Q: The target is a DUF4440 domain-containing protein: MDDQRALRDLVSAADRHQSDVDEFVALHHRDAVVVNIAGRRVLGRDALRDAMTAALRSPLANVFTRLEVEDIRLVGPDVALVSCAKHVTDERAGGPALPTTGSLTFTAVREPDGWKIALAQTTPVG

The starting minibinder is: GPMTYEEEVAYARAKSPNAIVVDNVPPGPKEAEARLKELADEAKPGQEVWIITYFPRRVRAAAAPYFEFLELVRGEGFFAPDLVHFRRRA

Backbone model:
Amino acid sequence: MDDQRALRDLVSAADRHQSDVDEFVALHHRDAVVVNIAGRRVLGRDALRDAMTAALRSPLANVFTRLEVEDIRLVGPDVALVSCAKHVTDERAGGPALPTTGSLTFTAVREPDGWKIALAQTTPVG
Amino acid sequence: GPMTYEEEVAYARAKSPNAIVVDNVPPGPKEAEARLKELADEAKPGQEVWIITYFPRRVRAAAAPYFEFLELVRGEGFFAPDLVHFRRRA
């Protein structure tokens, strides 16, 4: 099934572009919602761009994640739920402690130019 | 607007000049409990402590045996940590 591969490629691209604002944001639906490991929320792709730009100008530029896909299920012809383990490597010189793992759930939607992230929500584990 | 980490430290210092201010409480429940016990051993009875954290509920739970909760100051912004304000129990 090409959808399984396309959705895995979407997750891989999110990993690969985690420090590339334009490329990362382009993986998202215009109205995407992101909830981070601390429970904070951004609403919309433009807000995500602003938040990511700010983070990359801060010590958070030295916090890296790696995603491992655990499950992909289509819940409609154009809607998928993608479950990932999220592993955090904190290379900052200081700052408040972060968990090293999280459960990340994507809701992905099919657009004319491919699958897009509509929701990305991380629950801390630990 | 949203406070930076440095602004949160400054806020705590301005309100409690002699407080302990830390950001190194681990997010895991057992590790947080151990760190809060260390802080309780460092703090004198009645001394104020401010903890900068992304996980204020876990910190508050870990602190409860040793510290009276005074206030939570929510960080503003997607990446802002919170400040949790305590006093060392007598």

A: Every structure and outcome discussed here is predicted, not measured.

Q: Is Asp23→Trp/Asp82→Trp in the binder harmful or helpful to the complex?

A: Neither; it is predicted to be roughly neutral, so the starting design remains the incumbent. Trp23 lies against the target's Gly95 and Pro96, as the aspartate does. Trp82 gives up a salt bridge to target Arg40, which suggests that the bridge is dispensable or that small shifts elsewhere offset its loss.

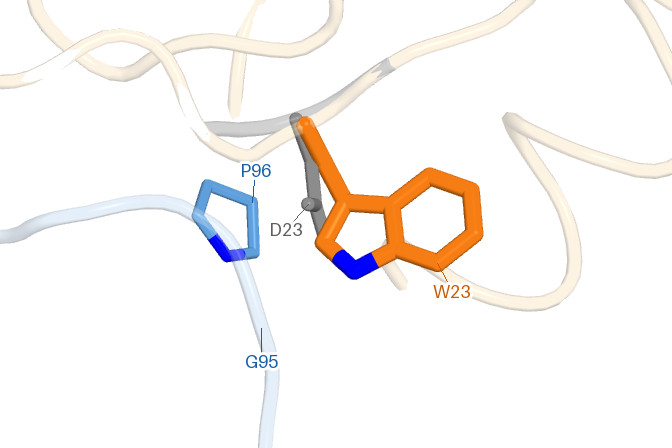
Asp23→Trp beside target Gly95 and Pro96, with the old side chain gray, the new one orange and target residues blue. In every panel, a dashed line is a polar contact in that particular model; a bond that most other predictions lack is treated as absent in the text.

Q: What happens to binding with Leu36→Phe/Ile52→Leu/Tyr54→Ala/Arg58→Ala?

A: Predicted binding deteriorates sharply, and no reliable complex emerges. Of the four original residues, only Tyr54 makes substantial contact, against the target's Pro96 and Leu98. Losing its ring is a plausible cause, though the mutations are not separated.

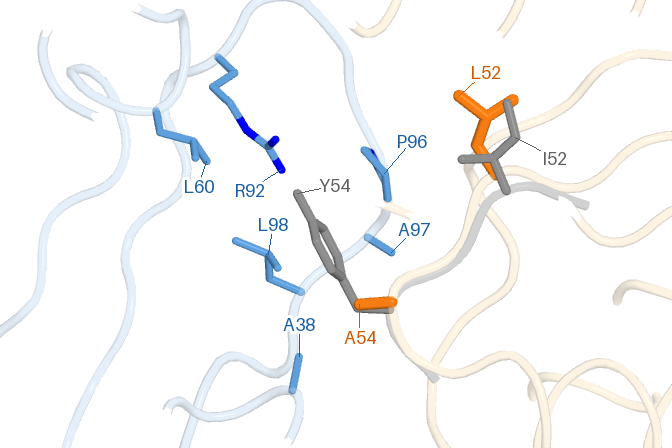
Tyr54→Ala and Ile52→Leu near target Ala38, Pro96 and Leu98.

Q: Were the binder to carry Thr53→Met/Ala80→Tyr, how would it fare?

A: Likely worse than the incumbent. Position 53 still grazes target Pro96, and position 80 keeps its backbone hydrogen bond to target Arg40, so the contacts do not explain the decline.

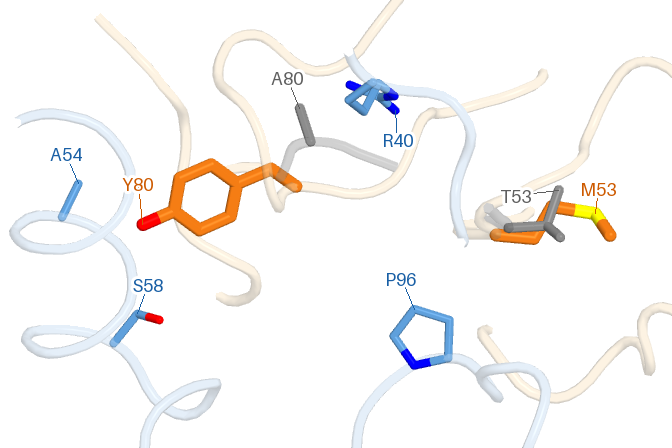
Ala80→Tyr and Thr53→Met with target Arg40, Ala54, Ser58 and Pro96.

Q: Does Pro81→Tyr harm or help the complex?

A: It is predicted to help, and this variant becomes the incumbent. Tyrosine rests on target Pro96 just as proline does, while binder Asp23 loses contact with that residue. An aromatic face may suit the proline ring, or the loop may benefit from a freer backbone.

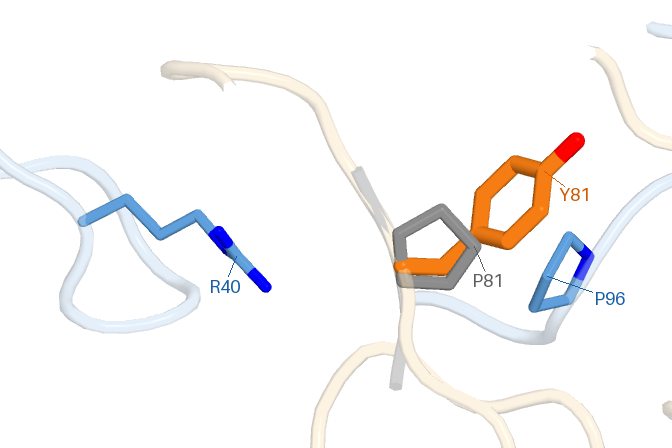
Pro81→Tyr beside target Arg40 and Pro96.

Q: How does binding respond to Val21→Lys/Ile52→Phe/Tyr54→Asp/Arg74→Glu?

A: It is expected to fall steeply, and the binder cannot be placed with confidence. Glu74 removes a positive charge near target Arg40, which looks sensible. But the incumbent's Tyr54 touches target Ala38, Pro96 and Leu98 and hydrogen-bonds to Arg92, and a short, charged aspartate probably suits that largely nonpolar patch poorly.

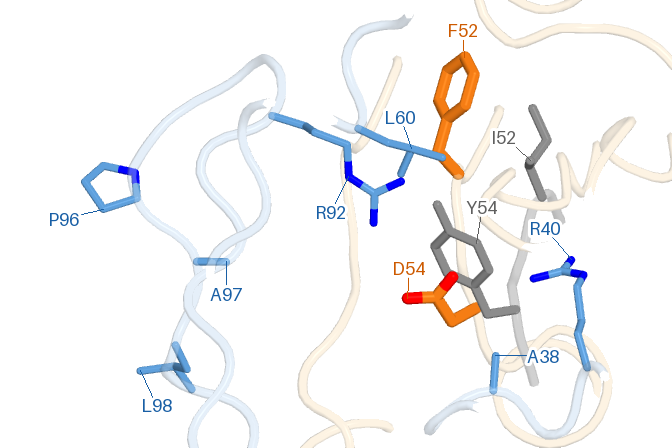
Tyr54→Asp and Ile52→Phe near target Ala38, Arg92, Pro96 and Leu98.

Q: How would Pro27→Ala/Ile52→Val/Phe78→Val/Phe79→Trp compare with the incumbent?

A: Likely worse. Binder Phe78 covers target Val34, Asn36, Arg40, Arg41, Val42 and Ala51; valine keeps only Val42, Ala51 and the backbone hydrogen bond to Asn36. Trp79 shifts from target Ala51 and Ala55 toward Asn36 and Ile37, and binder Tyr54 loses its bond to target Arg92. Underfilling the site at 78 is one possible cause.

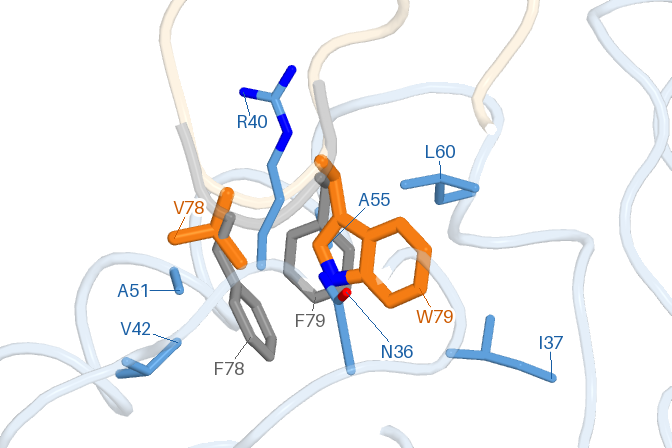
Phe78→Val and Phe79→Trp among target Asn36, Ile37, Val42, Ala51 and Leu60.

Q: Is Phe79→Gly harmful or helpful?

A: Neither, by prediction, and the incumbent stays. Packing against target Ala51, Ala55 and Leu60 dwindles to a faint touch on Leu60, while binder Arg58 gains a hydrogen bond to the backbone of target Gly126. The ring seems to contribute less than its contacts suggest.

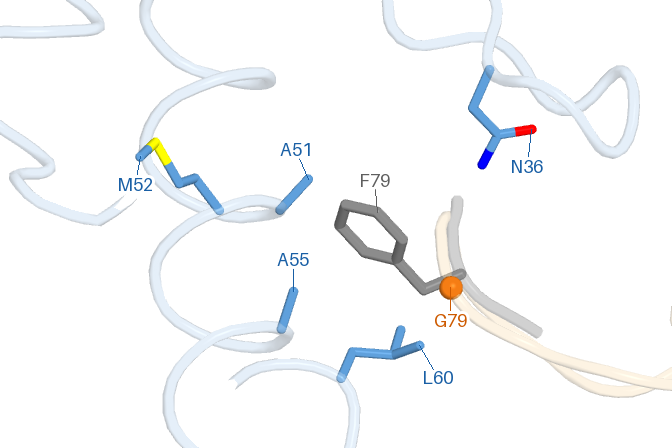
Phe79→Gly facing target Ala51, Ala55 and Leu60.

Q: What happens when the binder carries Ile52→Leu/Phe79→Gly?

A: Predicted binding improves, and both mutations are carried forward. Gly79 again sheds the ring's contacts, and Leu52, like isoleucine, only brushes target Pro96. Since Gly79 alone is neutral, Leu52 appears to make the difference in this pairing, perhaps through packing within the binder.

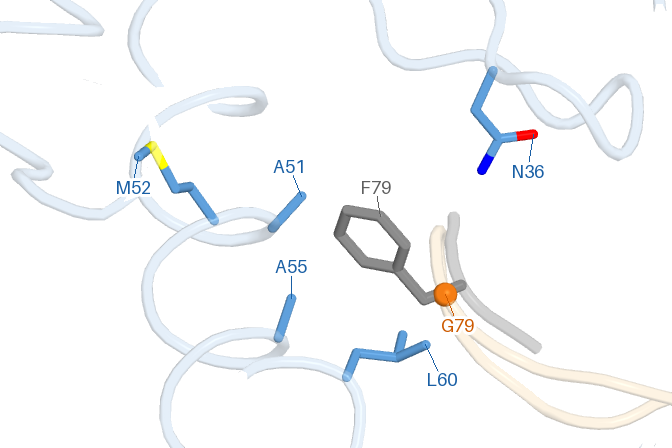
Phe79→Gly with target Asn36, Ala51, Met52, Ala55 and Leu60.

Q: Were it to carry Pro27→Leu/Tyr54→Trp/Phe78→Trp/Tyr81→Pro, how would it fare?

A: Likely better, and this becomes the incumbent. Leu27 adds target Ala97 to its contacts with Leu98 and Pro99. Trp54 loses the bond to target Arg92 but gains Arg40 and Leu60. Trp78 reaches target Leu48, lets go of Arg41, and hydrogen-bonds to the backbone of Arg40 in place of the bond to Asn36. The restored Pro81 still sits on target Pro96. Broader nonpolar coverage may explain the gain, but no single mutation can be credited.

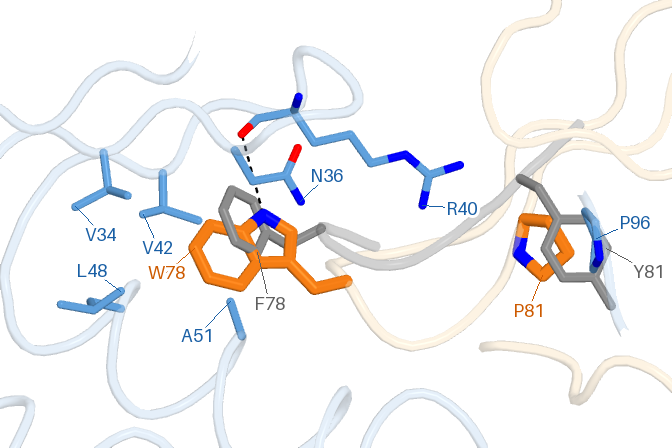
Phe78→Trp and Tyr81→Pro with target Val34, Arg40, Val42, Leu48 and Pro96.

Q: Does Tyr5→Asp hurt or help?

A: It is predicted to be about neutral and is not kept. Tyrosine leans on target Pro96, whereas aspartate only skims Pro59 and Pro96, so that contact seems to matter little.

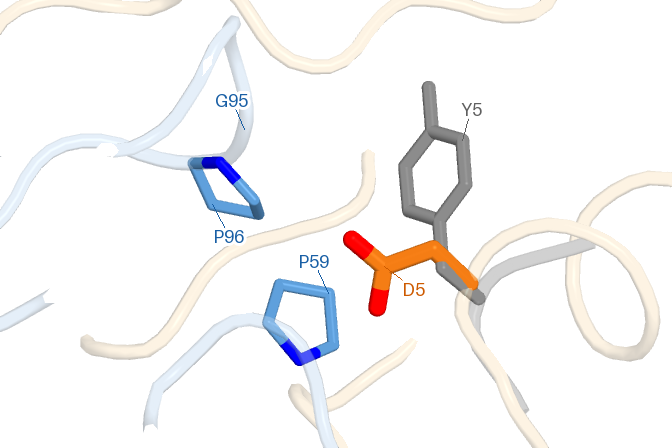
Tyr5→Asp near target Pro59, Gly95 and Pro96.

Q: What does Phe55→Tyr do to binding?

A: Predicted binding deteriorates. The ring still meets target Ala38 and Pro99 and adds a hydrogen bond to the backbone of Ile37. That bond may not repay the cost of stripping water from the hydroxyl.

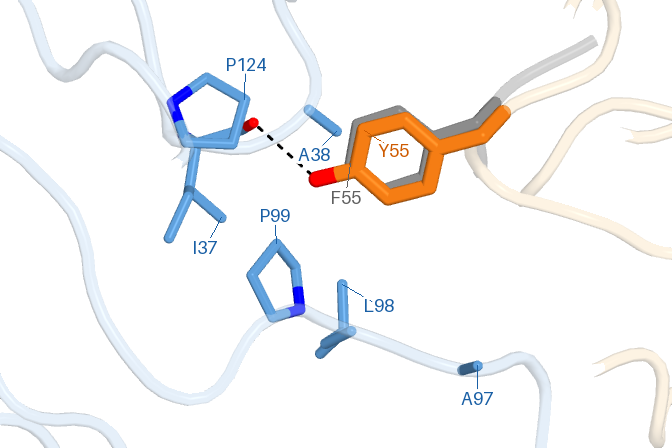
Phe55→Tyr beside target Ile37, Ala38 and Pro99.

Q: How would Leu52→Ile/Phe55→His/Gly79→Ile/Asp82→Ala fare against the incumbent?

A: Likely far worse, with no dependable model of the complex. The variant undoes Leu52, makes ring 55 more polar, adds bulk at 79 and removes the salt bridge to target Arg40. Any of these could contribute.

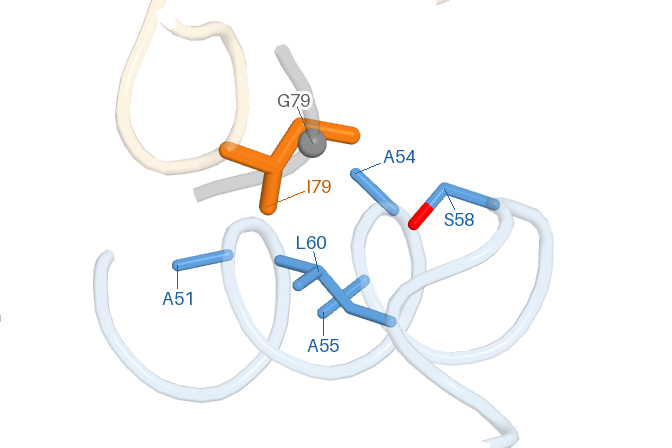
Gly79→Ile facing target Ala54, Ala55, Ser58 and Leu60.

Q: Is Thr53→Leu harmful or helpful?

A: Very harmful, by prediction. Either residue only grazes target Pro96, so the contacts offer no explanation. Threonine's small, beta-branched side chain suits a strand, and it may help position the binder's neighboring Trp54 and Phe55.

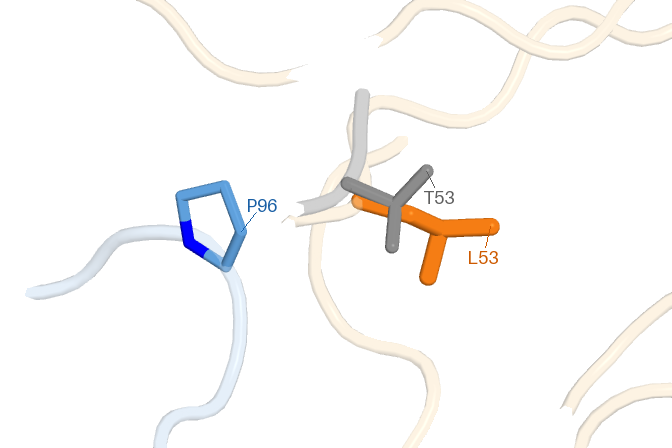
Thr53→Leu near target Pro96.

Q: What happens to binding with Gly77→Asp?

A: It is expected to stay level, and the incumbent stands. The backbone hydrogen bond to target Arg40 persists, as it needs no particular side chain. Binder Tyr5 leaves target Pro96 and binder Trp78 loses its own bond to Arg40, with no evident net cost.

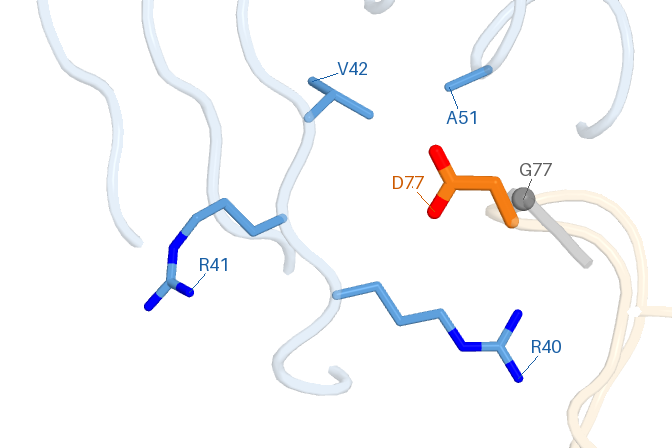
Gly77→Asp beside target Arg40, Arg41 and Val42.

Q: Were the binder to carry Val25→Ile/Trp54→Asp/Trp78→Phe/Gly79→Phe, where would it stand?

A: Likely far below the incumbent. Asp54 forms a salt bridge with target Arg40 but abandons Leu60, Pro96 and Leu98. Phe78 and Phe79 resume their earlier contacts, Ile25 remains peripheral, and binder Gly77 loses its bond to Arg40. A charge pair seems a poor substitute for the broad ring at 54, though the other mutations may share the blame.

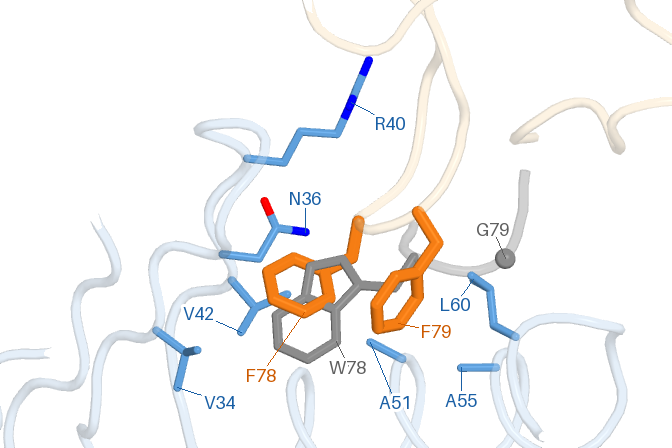
Trp78→Phe and Gly79→Phe among target Val34, Arg40, Val42, Ala55 and Leu60.

Q: Does Phe55→Leu/Ala80→Thr harm or help?

A: It is predicted to do great harm. Leu55 holds target Pro99 but loses Ala38. Thr80 keeps the backbone bond to target Arg40, while binder Trp78 loses its bond there. Leucine may be unable to replace a flat ring, or threonine may disturb the loop.

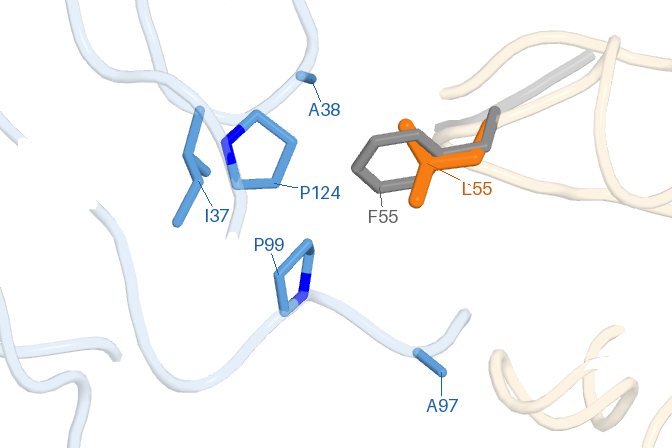
Phe55→Leu near target Ile37, Ala38 and Pro99.

Q: How does binding change with Tyr5→Met/Thr53→Phe/Gly75→Trp/Gly79→Leu?

A: Modelled binding drops sharply. Met5 stays on target Pro96, Trp75 finds no stable partner, and Leu79 gains target Ala54, Ala55 and Leu60. Meanwhile binder Trp54 loses target Leu60, and Trp78 loses target Leu48 and its bond to Arg40. Bulk at 53 or 79 may displace both tryptophans.

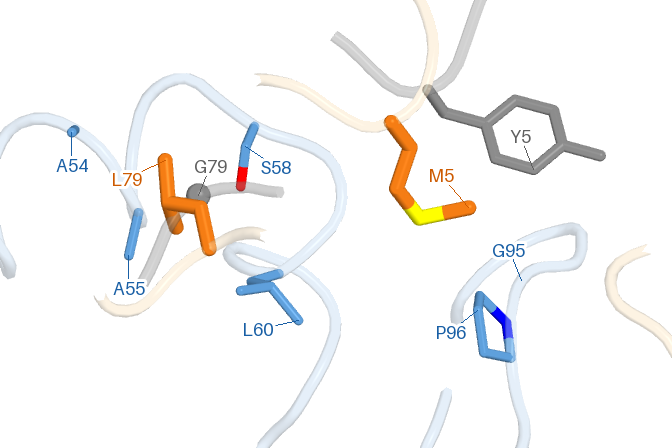
Gly79→Leu and Tyr5→Met with target Ala54, Ala55, Leu60 and Pro96.

Q: How would the binder fare with Phe55→Tyr/Trp78→Met/Gly79→Ile/Ala80→Glu?

A: Likely worse than the incumbent. Tyr55 again bonds to target Ile37, Met78 falls short of target Leu48, and binder Trp54 comes off target Arg40. Ile79 gains target Ala54, Ala55 and Leu60, and Glu80 keeps its backbone bond. Tyr55 is unfavorable alone, so the role of the others is uncertain.

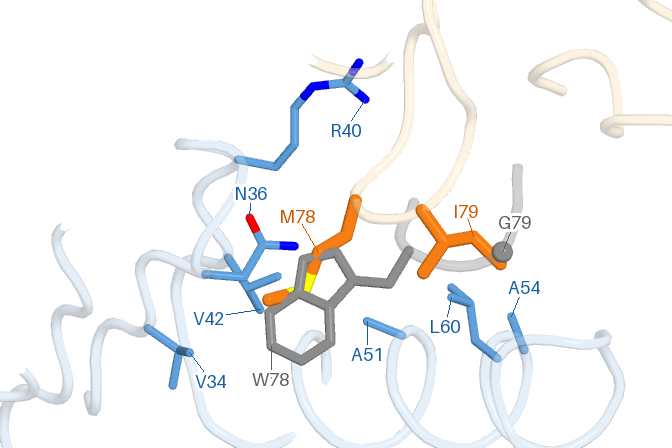
Trp78→Met and Gly79→Ile among target Val34, Asn36, Val42, Ala54 and Leu60.

Q: Which design comes out best overall?

A: The one carrying Pro27→Leu/Ile52→Leu/Tyr54→Trp/Phe78→Trp/Phe79→Gly. It is predicted to bind far better than the start, with a confidently modelled interface.

Its sequence is: GPMTYEEEVAYARAKSPNAIVVDNVPLGPKEAEARLKELADEAKPGQEVWILTWFPRRVRAAAAPYFEFLELVRGEGWGAPDLVHFRRRA

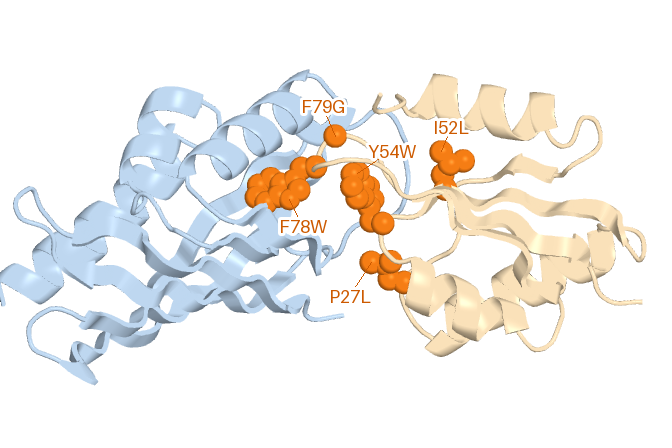
The final complex, with the target pale blue, the binder pale orange and side chains that differ from the start as orange spheres.

Q: What does this target want from a binder?

A: The predictions favor three aromatic anchors. Binder Trp54 spans target Ala38, Arg40, Leu60, Pro96 and Leu98; binder Phe55 lies against target Ala38 and Pro99; and binder Trp78 fills the site lined by target Val34, Val42, Leu48 and Ala51. The tryptophans arrive together with Leu27, which covers target Ala97 to Pro99, so their separate worth is unknown.

Around these, the favored design pairs Leu52 with Gly79, keeps Thr53, and holds target Arg40 through backbone bonds from binder positions 77 and 80. The Asp82 salt bridge looks less important, and positions 5, 23 and 77 tolerate the replacements tried.

The predictions argue against leucine at 53 and tyrosine at 55, each unfavorable alone. Combined mutations also cast doubt on other bulky residues at 53, small or charged ones at 54, other replacements for Phe55, smaller side chains at 78 and larger ones at 80. An extra hydrogen bond or salt bridge does not guarantee a predicted gain here, so preserving the aromatic packing comes first.